# Fitting a minibinder to a response regulatory domain

The binder in this example covers a largely helical patch on a response regulatory domain-containing protein from Pseudomonadota. One end of the patch is acidic, the middle offers hydrophobic side chains around a glycine, and the other end presents a lysine and a tyrosine.

Target sequence: MMSPKKKILVIDDDEAVFGFLHIKIGYLYELVTTTEPELALDLAVSEAPDLVLCDIDMPGKSGGDLAVEFLECEALRHIPFAYLTSFVSPQEVRDLRGNVGGRRGLAKTTQAPEMIQIIEQLLH

Starting 88-residue minibinder: DDDDFDRDEEALERLLRESPDRLRELVDEAIRRSGELSSLLRRILEEIRDAISRPDFSAEELAEALMSVSRRRKSFRRLVRELLARAR

In silico complex, binder last:
């Protein structure tokens, strides 16, 4: 029995990030996206994603603010939540390895095989 | 302008649906012209080539994804229009 694709909610004020992610991993995962952090909780409730990837620096409401809101929401606190970091080299991400503000970070520039490996770790 | 993006998206989708091997060849050629690419743009082109090579890719979804990047990245938009022009 084939399971449906895992669903990832992506929150980033830059829609080009959604295009980059779709090219890299859209064939393996269903991507639900928003450029508006204020919509993130409602989307998470309605879409029931298996993972949240959230940009840290967004105008108005930061990724850290959203991480707190997800933890405070009983319906959402079980969902893995990881940060997207800026377009930096994978080397810089490895140097920061494992934690950005107490949660896992994933560089937007991570090449597809490594990105998939990290996502699979977060989903388990 | 918006009409240009819509026309480019339609052209990309048609090319991806009807001649994906031709687009792959053009992407390969763009990758080989290293003097005109940033390292980030080269990396994205390599990922596009890989995406086209999968037997289950969606032309509609890839065209939409490419246009999402093109709207926010002027150099990528210019590259996409060059690829479309060369595919004629």
């Amino acid at each position: 029995m084939m399971s449906p694709k895992k669903k990832i909610l992506v929150i980033d004020d830059d829609e080009a990030v959604f295009g980059f992610l779709h090219i890299k991993i859209g064939y393996l995962y269903e991507l639900v996206t928003t450029t508006e952090p204020e919509l993130a909780l409602d989307l998470a409730v309605s879409e029931a994603p298996d993972l949240v990837l959230c940009d840290i620096d967004m105008p108005g409401k930061s990724g850290g603010d959203l991480a707190v809101e997800f933890l405070e929401c009983e319906a959402l606190r079980h969902i893995p939540f990881a940060y997207l970091t800026s377009f930096v080299s994978p080397q810089e991400v490895r140097d920061l390895r494992g934690n950005v503000g107490g949660r896992r970070g994933l560089a937007k520039t991570t090449q597809a095989p490594e990105m998939i490996q990290i996502i699979e770790q977060l989903l388990h | 302008d918006d009409d240009d993006f819509d026309r480019d998206e339609e052209a990309l989708e048609r090319l991806l649906r009807e001649s994906p091997d031709r687009l792959r060849e053009l992407v390969d050629e763009a990758i080989r012209r290293s003097g005109e690419l940033s390292s980030l743009l080269r990396r994205i082109l390599e990922e596009i080539r890989d995406a086209i090579s999968r037997p289950d890719f969606s032309a509609e979804e890839l065209a939409e994804a490419l246009m999402s990047v093109s709207r926010r990245r002027k150099s990528f938009r210019r590259l996409v229009r060059e690829l479309l022009a060369r595919a004629r």

The acidic end comprises target D13, D14 and E15. A helix continues through A16, F18, G19, F20, H22 and I23 to K24 and Y27, with loop residues T109 and Q111 nearby. The binder meets this surface with helices 3 and 4 and their adjoining loops.

Each step makes a substitution in the baseline, the best design so far, and is judged against it. All structures and outcomes are computed predictions, and none has been checked by experiment.

## Step 1: R43Q

Binder R43, on helix 3, rests against target Q111. Replacing it with the shorter, neutral glutamine lowers predicted affinity, and the starting design remains the baseline. The variant cannot be placed reliably on the target, so a need for arginine's reach or charge is only a possibility.

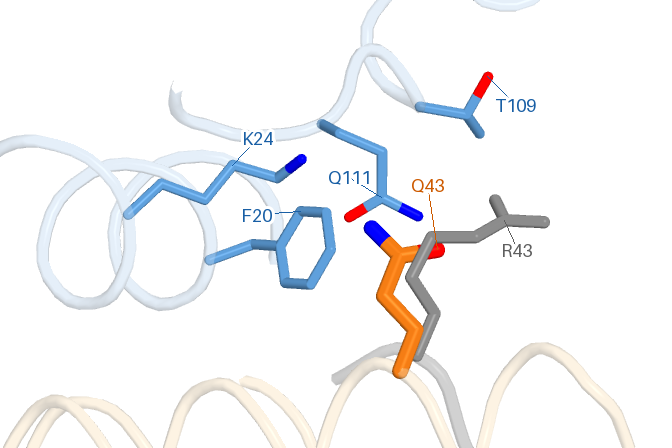
R43Q near target F20, K24, T109 and Q111, with the old side chain in gray, the new one in orange and target residues in blue. Here and below, any dashes link polar atoms that lie close in one sampled model; the text follows the consensus of the predictions, so the two can differ.

## Step 2: F76V

F76 lies on binder helix 5 and makes no consistent contact with the target. Valine here is predicted to destabilize the complex, so phenylalanine stays. No dependable binding arrangement emerges, and direct contacts do not explain the loss. The ring may support the binder's own fold.

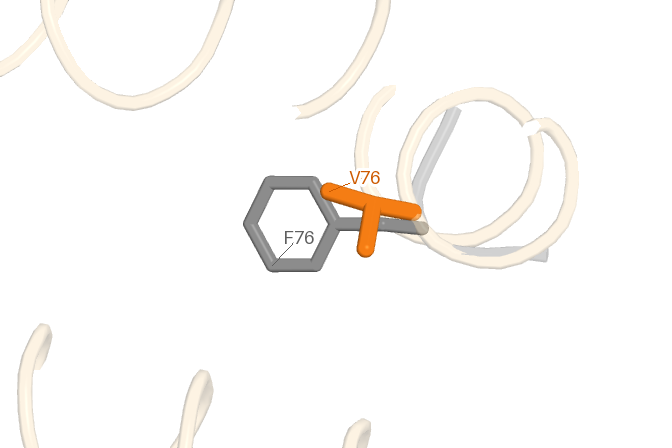
F76V superimposed on the baseline pose, with no target residue near enough to draw.

## Step 3: V69A

On helix 4, binder V69 sits against target G19 and F20. When it is trimmed to alanine, the modelled interface deteriorates, and the substitution is dropped. The variant's position is uncertain. Because glycine leaves room on a helix surface, valine probably fills a space beside F20 that a lone methyl group cannot.

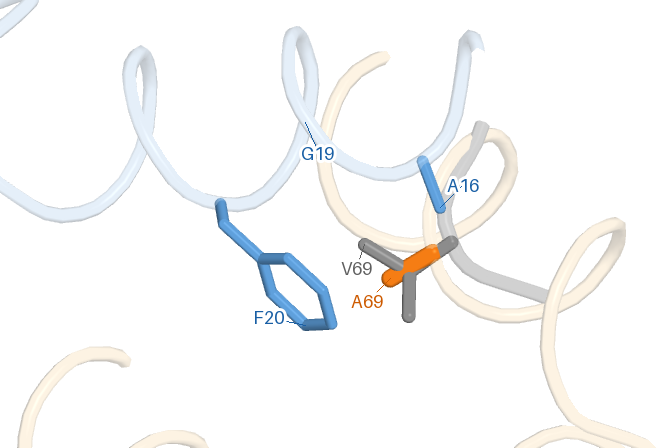
V69A overlaid on the baseline pose, beside target A16, G19 and F20.

## Step 4: R72H

Binder R72, on helix 4, lies across target D14, E15 and A16 and forms a salt bridge with D14. The histidine variant is expected to be a weaker binder and is set aside. Its contacts are unresolved, but histidine is shorter and mostly uncharged at neutral pH, which likely makes it a poorer partner for this acidic region.

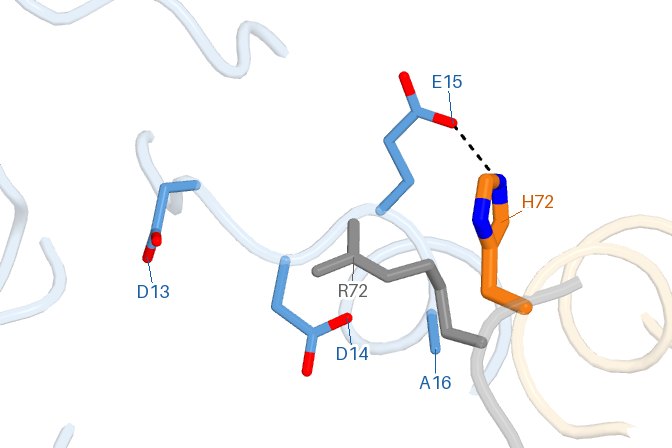
R72H with target D13, D14, E15 and A16.

## Step 5: E61M

Methionine replaces binder E61, a helix 4 residue that touches target H22. Predicted affinity is lower, leaving the baseline unchanged. With no trustworthy placement of the variant, the cause is unclear, although a polar side chain may suit this site better than a hydrophobic one.

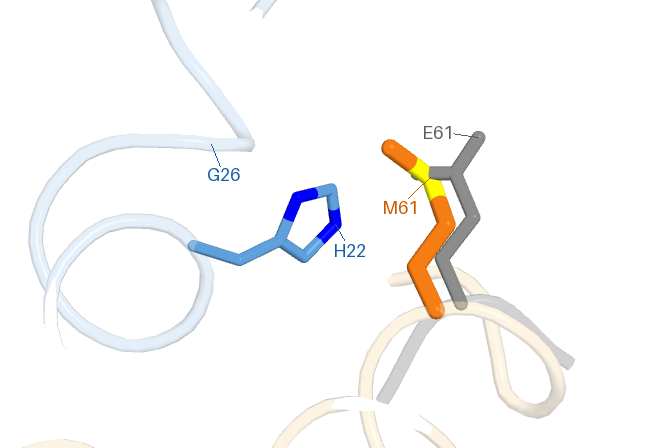
E61M laid over the baseline pose, near target H22 and G26.

## Step 6: E47D

Binder E47, on helix 3, lies against target K24 and forms a salt bridge with it. Aspartate keeps the charge on a side chain one methylene shorter. The modelled interface improves greatly, and E47D enters the baseline.

D47 retains the salt bridge without the accompanying packing against the lysine. The shorter side chain may fit the gap between the helices better, and it has less flexibility to give up on pairing. Even a conservative substitution can thus have a large predicted effect.

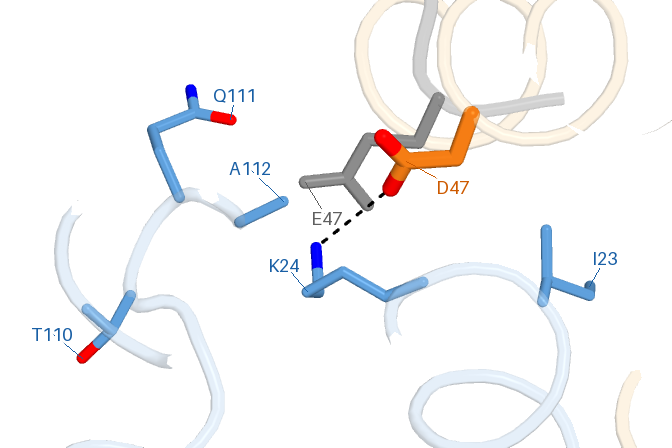
E47D among target I23, K24, T110, Q111 and A112.

## Step 7: A65K

The methyl group of binder A65, on helix 4, meets target G19 and H22. Lysine in its place is predicted to destabilize the complex severely and is not kept. The variant has no well-defined binding mode. The helices probably approach too closely here to accommodate a long, charged side chain.

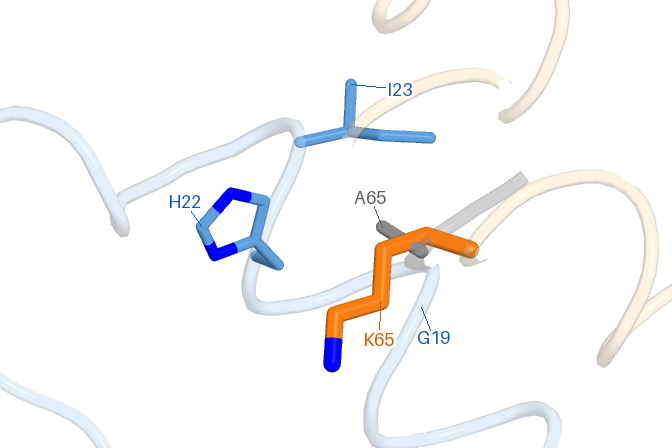
A65K facing target G19, H22 and I23.

## Step 8: S68M

Binder S68, a small polar residue on helix 4, contacts target E15. With methionine here, predicted affinity is higher, and the baseline now carries E47D+S68M.

M68 reaches target F18, G19 and H22, while binder E61 loses its contact with H22. The flexible, nonpolar side chain plausibly covers the surface over the glycine and between the two rings, which serine is too short to do.

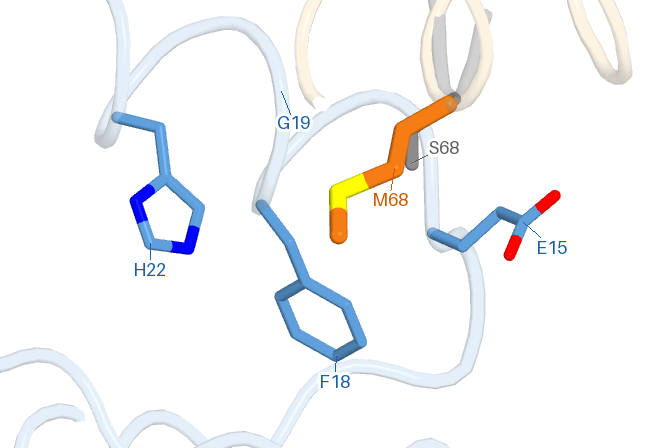
S68M with target E15, F18, G19 and H22.

## Step 9: D47W

Tryptophan replaces binder D47, the helix 3 salt-bridge partner of target K24. This variant is expected to be a much weaker binder, so aspartate stays. Its placement is unreliable, but an indole ring cannot supply the negative charge, and its bulk may add to the cost.

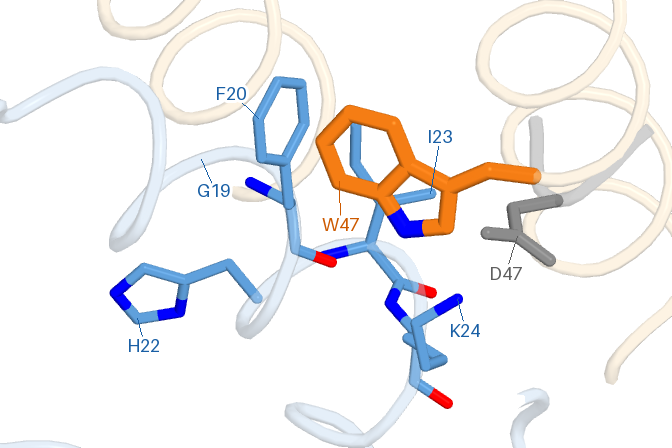
D47W superimposed on the baseline pose, with target G19, F20, H22, I23 and K24.

## Step 10: I44F

Binder I44, on helix 3, makes a hydrophobic contact with target F20. Enlarging it to phenylalanine leaves predicted affinity about the same, and the baseline keeps isoleucine.

F44 touches both F20 and I23 of the target, but binder I48 loses I23. On helix 4, E61 regains target H22, M68 trades H22 for E15, and R71 gains a salt bridge with E15. A hydrogen bond that the baseline makes from binder R72 to the target D13 backbone disappears. These gains and losses appear to cancel.

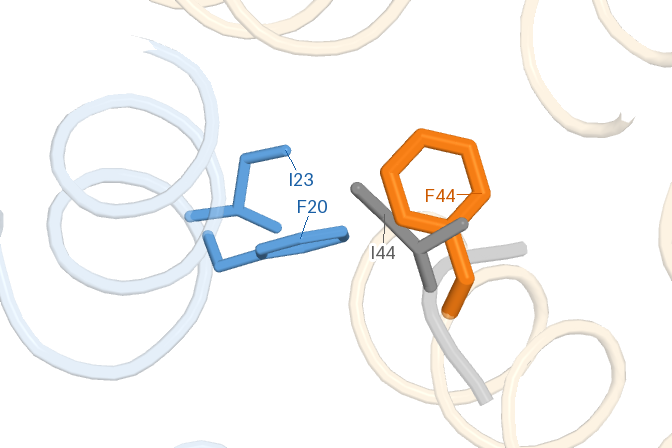
I44F beside target F20 and I23.

## Step 11: R43S

In the current baseline, binder R43 on helix 3 only grazes target T109 and Q111. The modelled interface deteriorates with serine, which is not carried forward. S43 makes just a marginal contact with target K24. Such light contacts explain little, though the glutamine and serine results together suggest that arginine's length or charge is useful.

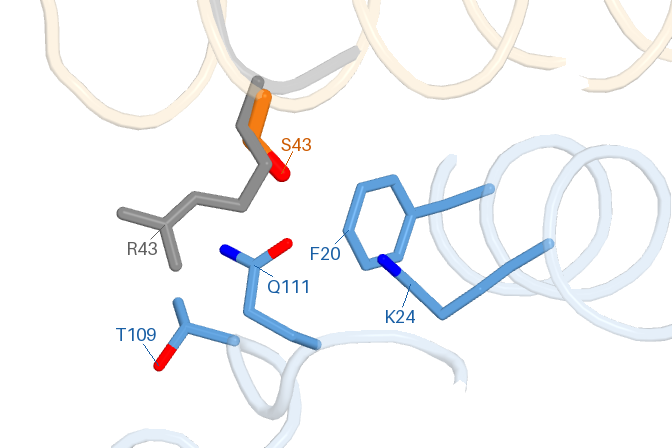
R43S near target F20, K24, T109 and Q111.

## Step 12: R71N

Binder R71, on helix 4, lies alongside target E15. Predicted affinity is far lower with asparagine, and arginine is retained. The new contacts cannot be assigned with confidence. A long, positive side chain may complement the acidic end of the patch even without a steady salt bridge.

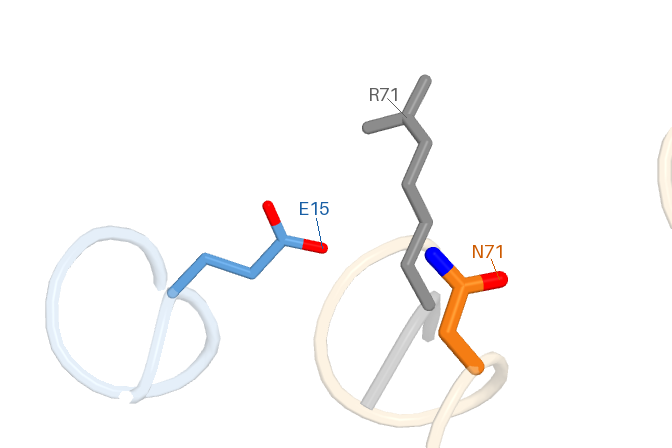
R71N next to target E15.

## Step 13: L66I

Binder L66, on helix 4, rests on target I23. Its isomer isoleucine is predicted to leave the stability of the complex essentially unchanged, so the baseline stands.

I66 only brushes I23. Elsewhere, binder R43 settles against target T109, and binder R72 loses its hydrogen bond to the D13 backbone. The site seems to tolerate different branching when size and hydrophobicity are preserved.

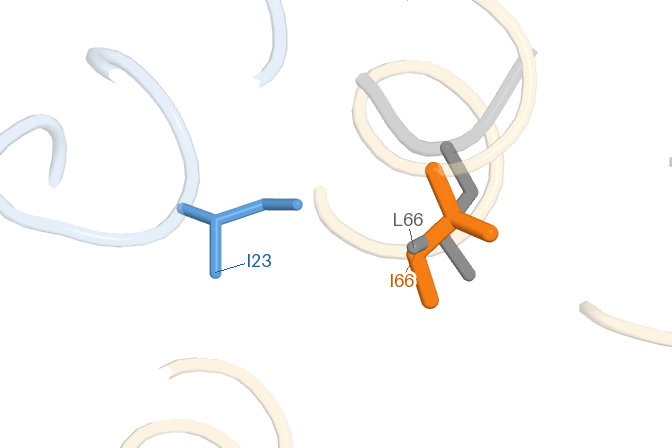
L66I beside target I23.

## Step 14: L62Y

Binder L62, also on helix 4, makes only glancing contact with target I23. On substitution with tyrosine, the modelled interface deteriorates sharply, and leucine stays.

Y62 touches I23 just as lightly. The hydrogen bond from binder R72 to target D13 is lost, but it also disappears in steps 10 and 13 without a net penalty. The contacts therefore do not explain the result; the larger, more polar ring may disturb packing within the binder.

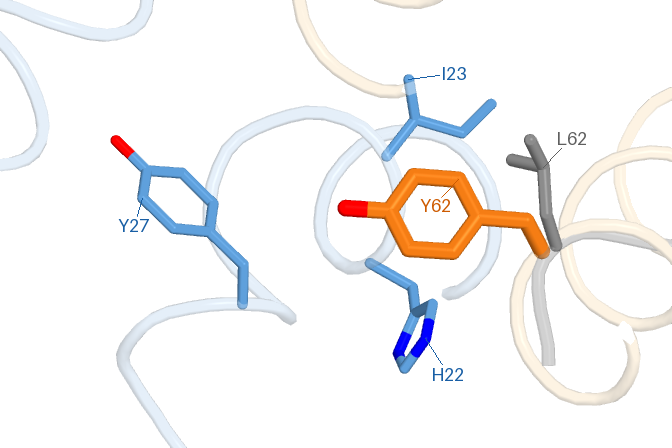
L62Y with target H22, I23 and Y27.

## Step 15: R54Y

Binder R54, in the loop between helices 3 and 4, lies against target Y27. A tyrosine here is predicted to destabilize the complex greatly and is rejected.

Y54 still meets Y27, and binder A51 joins it. Farther away, binder M68 loses target H22, binder R73 loses target A16, and the R72 hydrogen bond to D13 is absent. Accommodating the ring at one end may shift the binder enough to loosen the other.

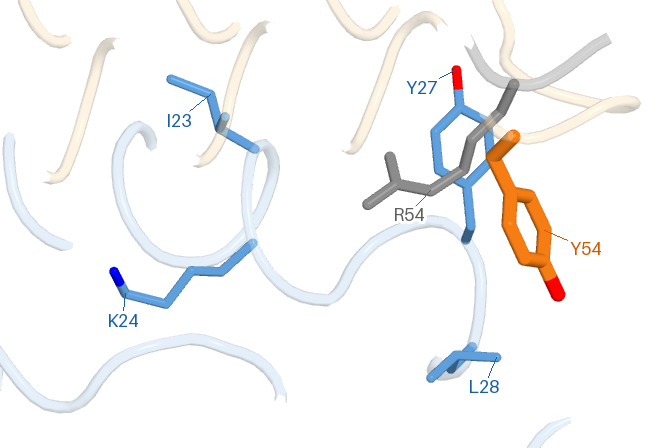
R54Y near target I23, K24, Y27 and L28.

## Step 16: R71Y

Tyrosine now replaces binder R71, the helix 4 residue lying against target E15. The result is expected to be a far weaker binder, and the baseline is kept.

Y71 scarcely reaches E15. Binder R43 gains contact with target T109, and binder R72 loses its bond to the D13 backbone. Since both a small and a large neutral residue fare badly, positive charge is a likely part of what R71 contributes.

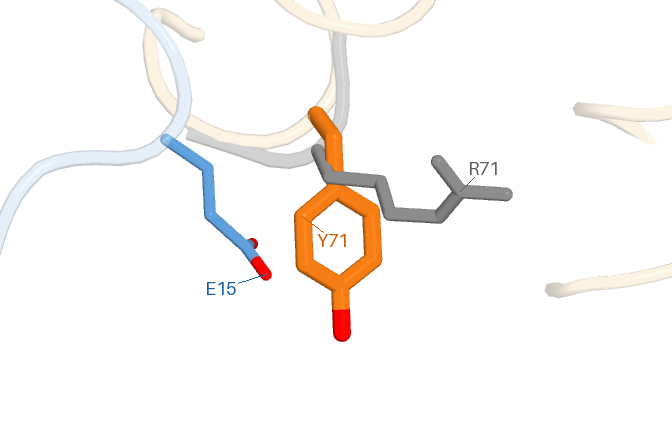
R71Y alongside target E15.

## Step 17: R54D

Aspartate shortens the side chain and reverses the charge at binder R54, the loop residue touching target Y27. Predicted affinity falls steeply, so R54 remains. No reliable arrangement is found for this variant. Taken with R54Y, the result suggests that the site favors a long, flexible cation, a type of side chain that can interact well with aromatic rings.

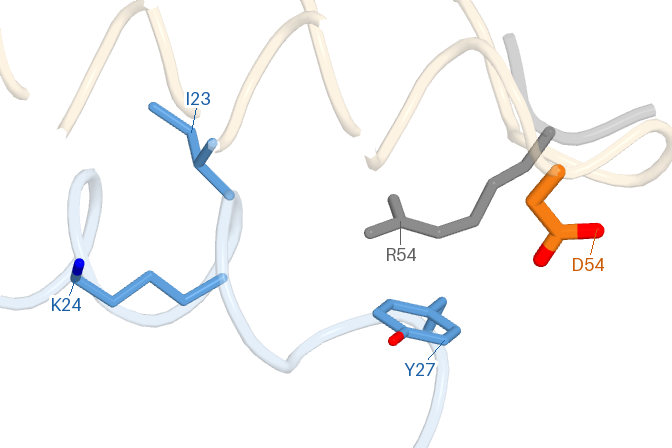
R54D with target I23, K24 and Y27.

## Step 18: D47A

Alanine removes the carboxylate with which binder D47, on helix 3, pairs with target K24. The modelled interface deteriorates greatly, and the substitution is discarded.

A47 only skims target F20, I23 and K24, and the salt bridge is gone. Crowding might account for the tryptophan result, but hardly for this one. The residues compared here point to a need for negative charge, preferably on a short side chain.

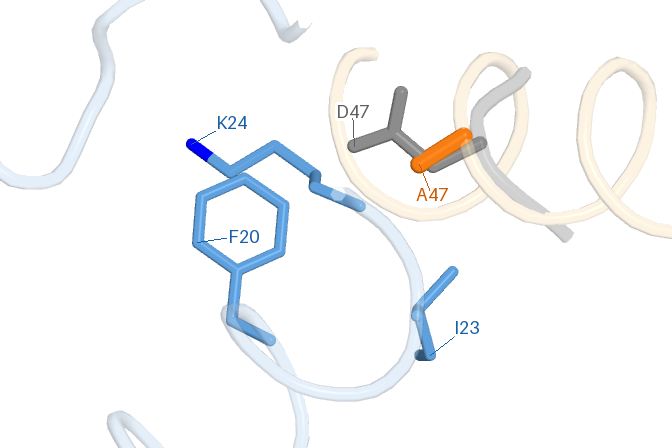
D47A facing target F20, I23 and K24.

## The resulting design

The best design overall is E47D+S68M. Its interface is modelled with confidence, and its predicted affinity is far higher than that of the starting design.

Final sequence: DDDDFDRDEEALERLLRESPDRLRELVDEAIRRSGELSSLLRRILEDIRDAISRPDFSAEELAEALMMVSRRRKSFRRLVRELLARAR

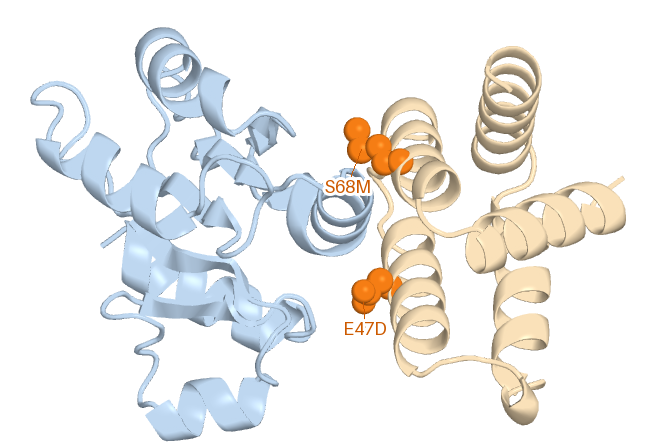
The whole final complex, with the target in pale blue, the binder in pale orange and the side chains from E47D+S68M as orange spheres.

## What this target wants from a binder

The predictions favor a hydrophobic center flanked by complementary charges. In the center, binder I44 and V69 cover target F20, binder I48 and L66 meet target I23, and the long, nonpolar M68 spans target F18, G19 and H22. Position 65 appears to need a small residue, while position 69 does better with valine than alanine. Phenylalanine at 44 and isoleucine at 66 are tolerated without benefit.

Around this center, the models favor a short acid at binder position 47 to pair with target K24, and arginine at 54 against target Y27. At the acidic end, binder R71 lies along target E15, while binder R72 and R73 form salt bridges with target D14.

The predictions argue against removing the charge at 47, placing lysine at 65, or exchanging the arginines at 54, 71 and 72 for neutral or acidic residues like those tried. They also favor retaining binder R43, E61, L62 and F76: a residue with little or no target contact is not necessarily free to change.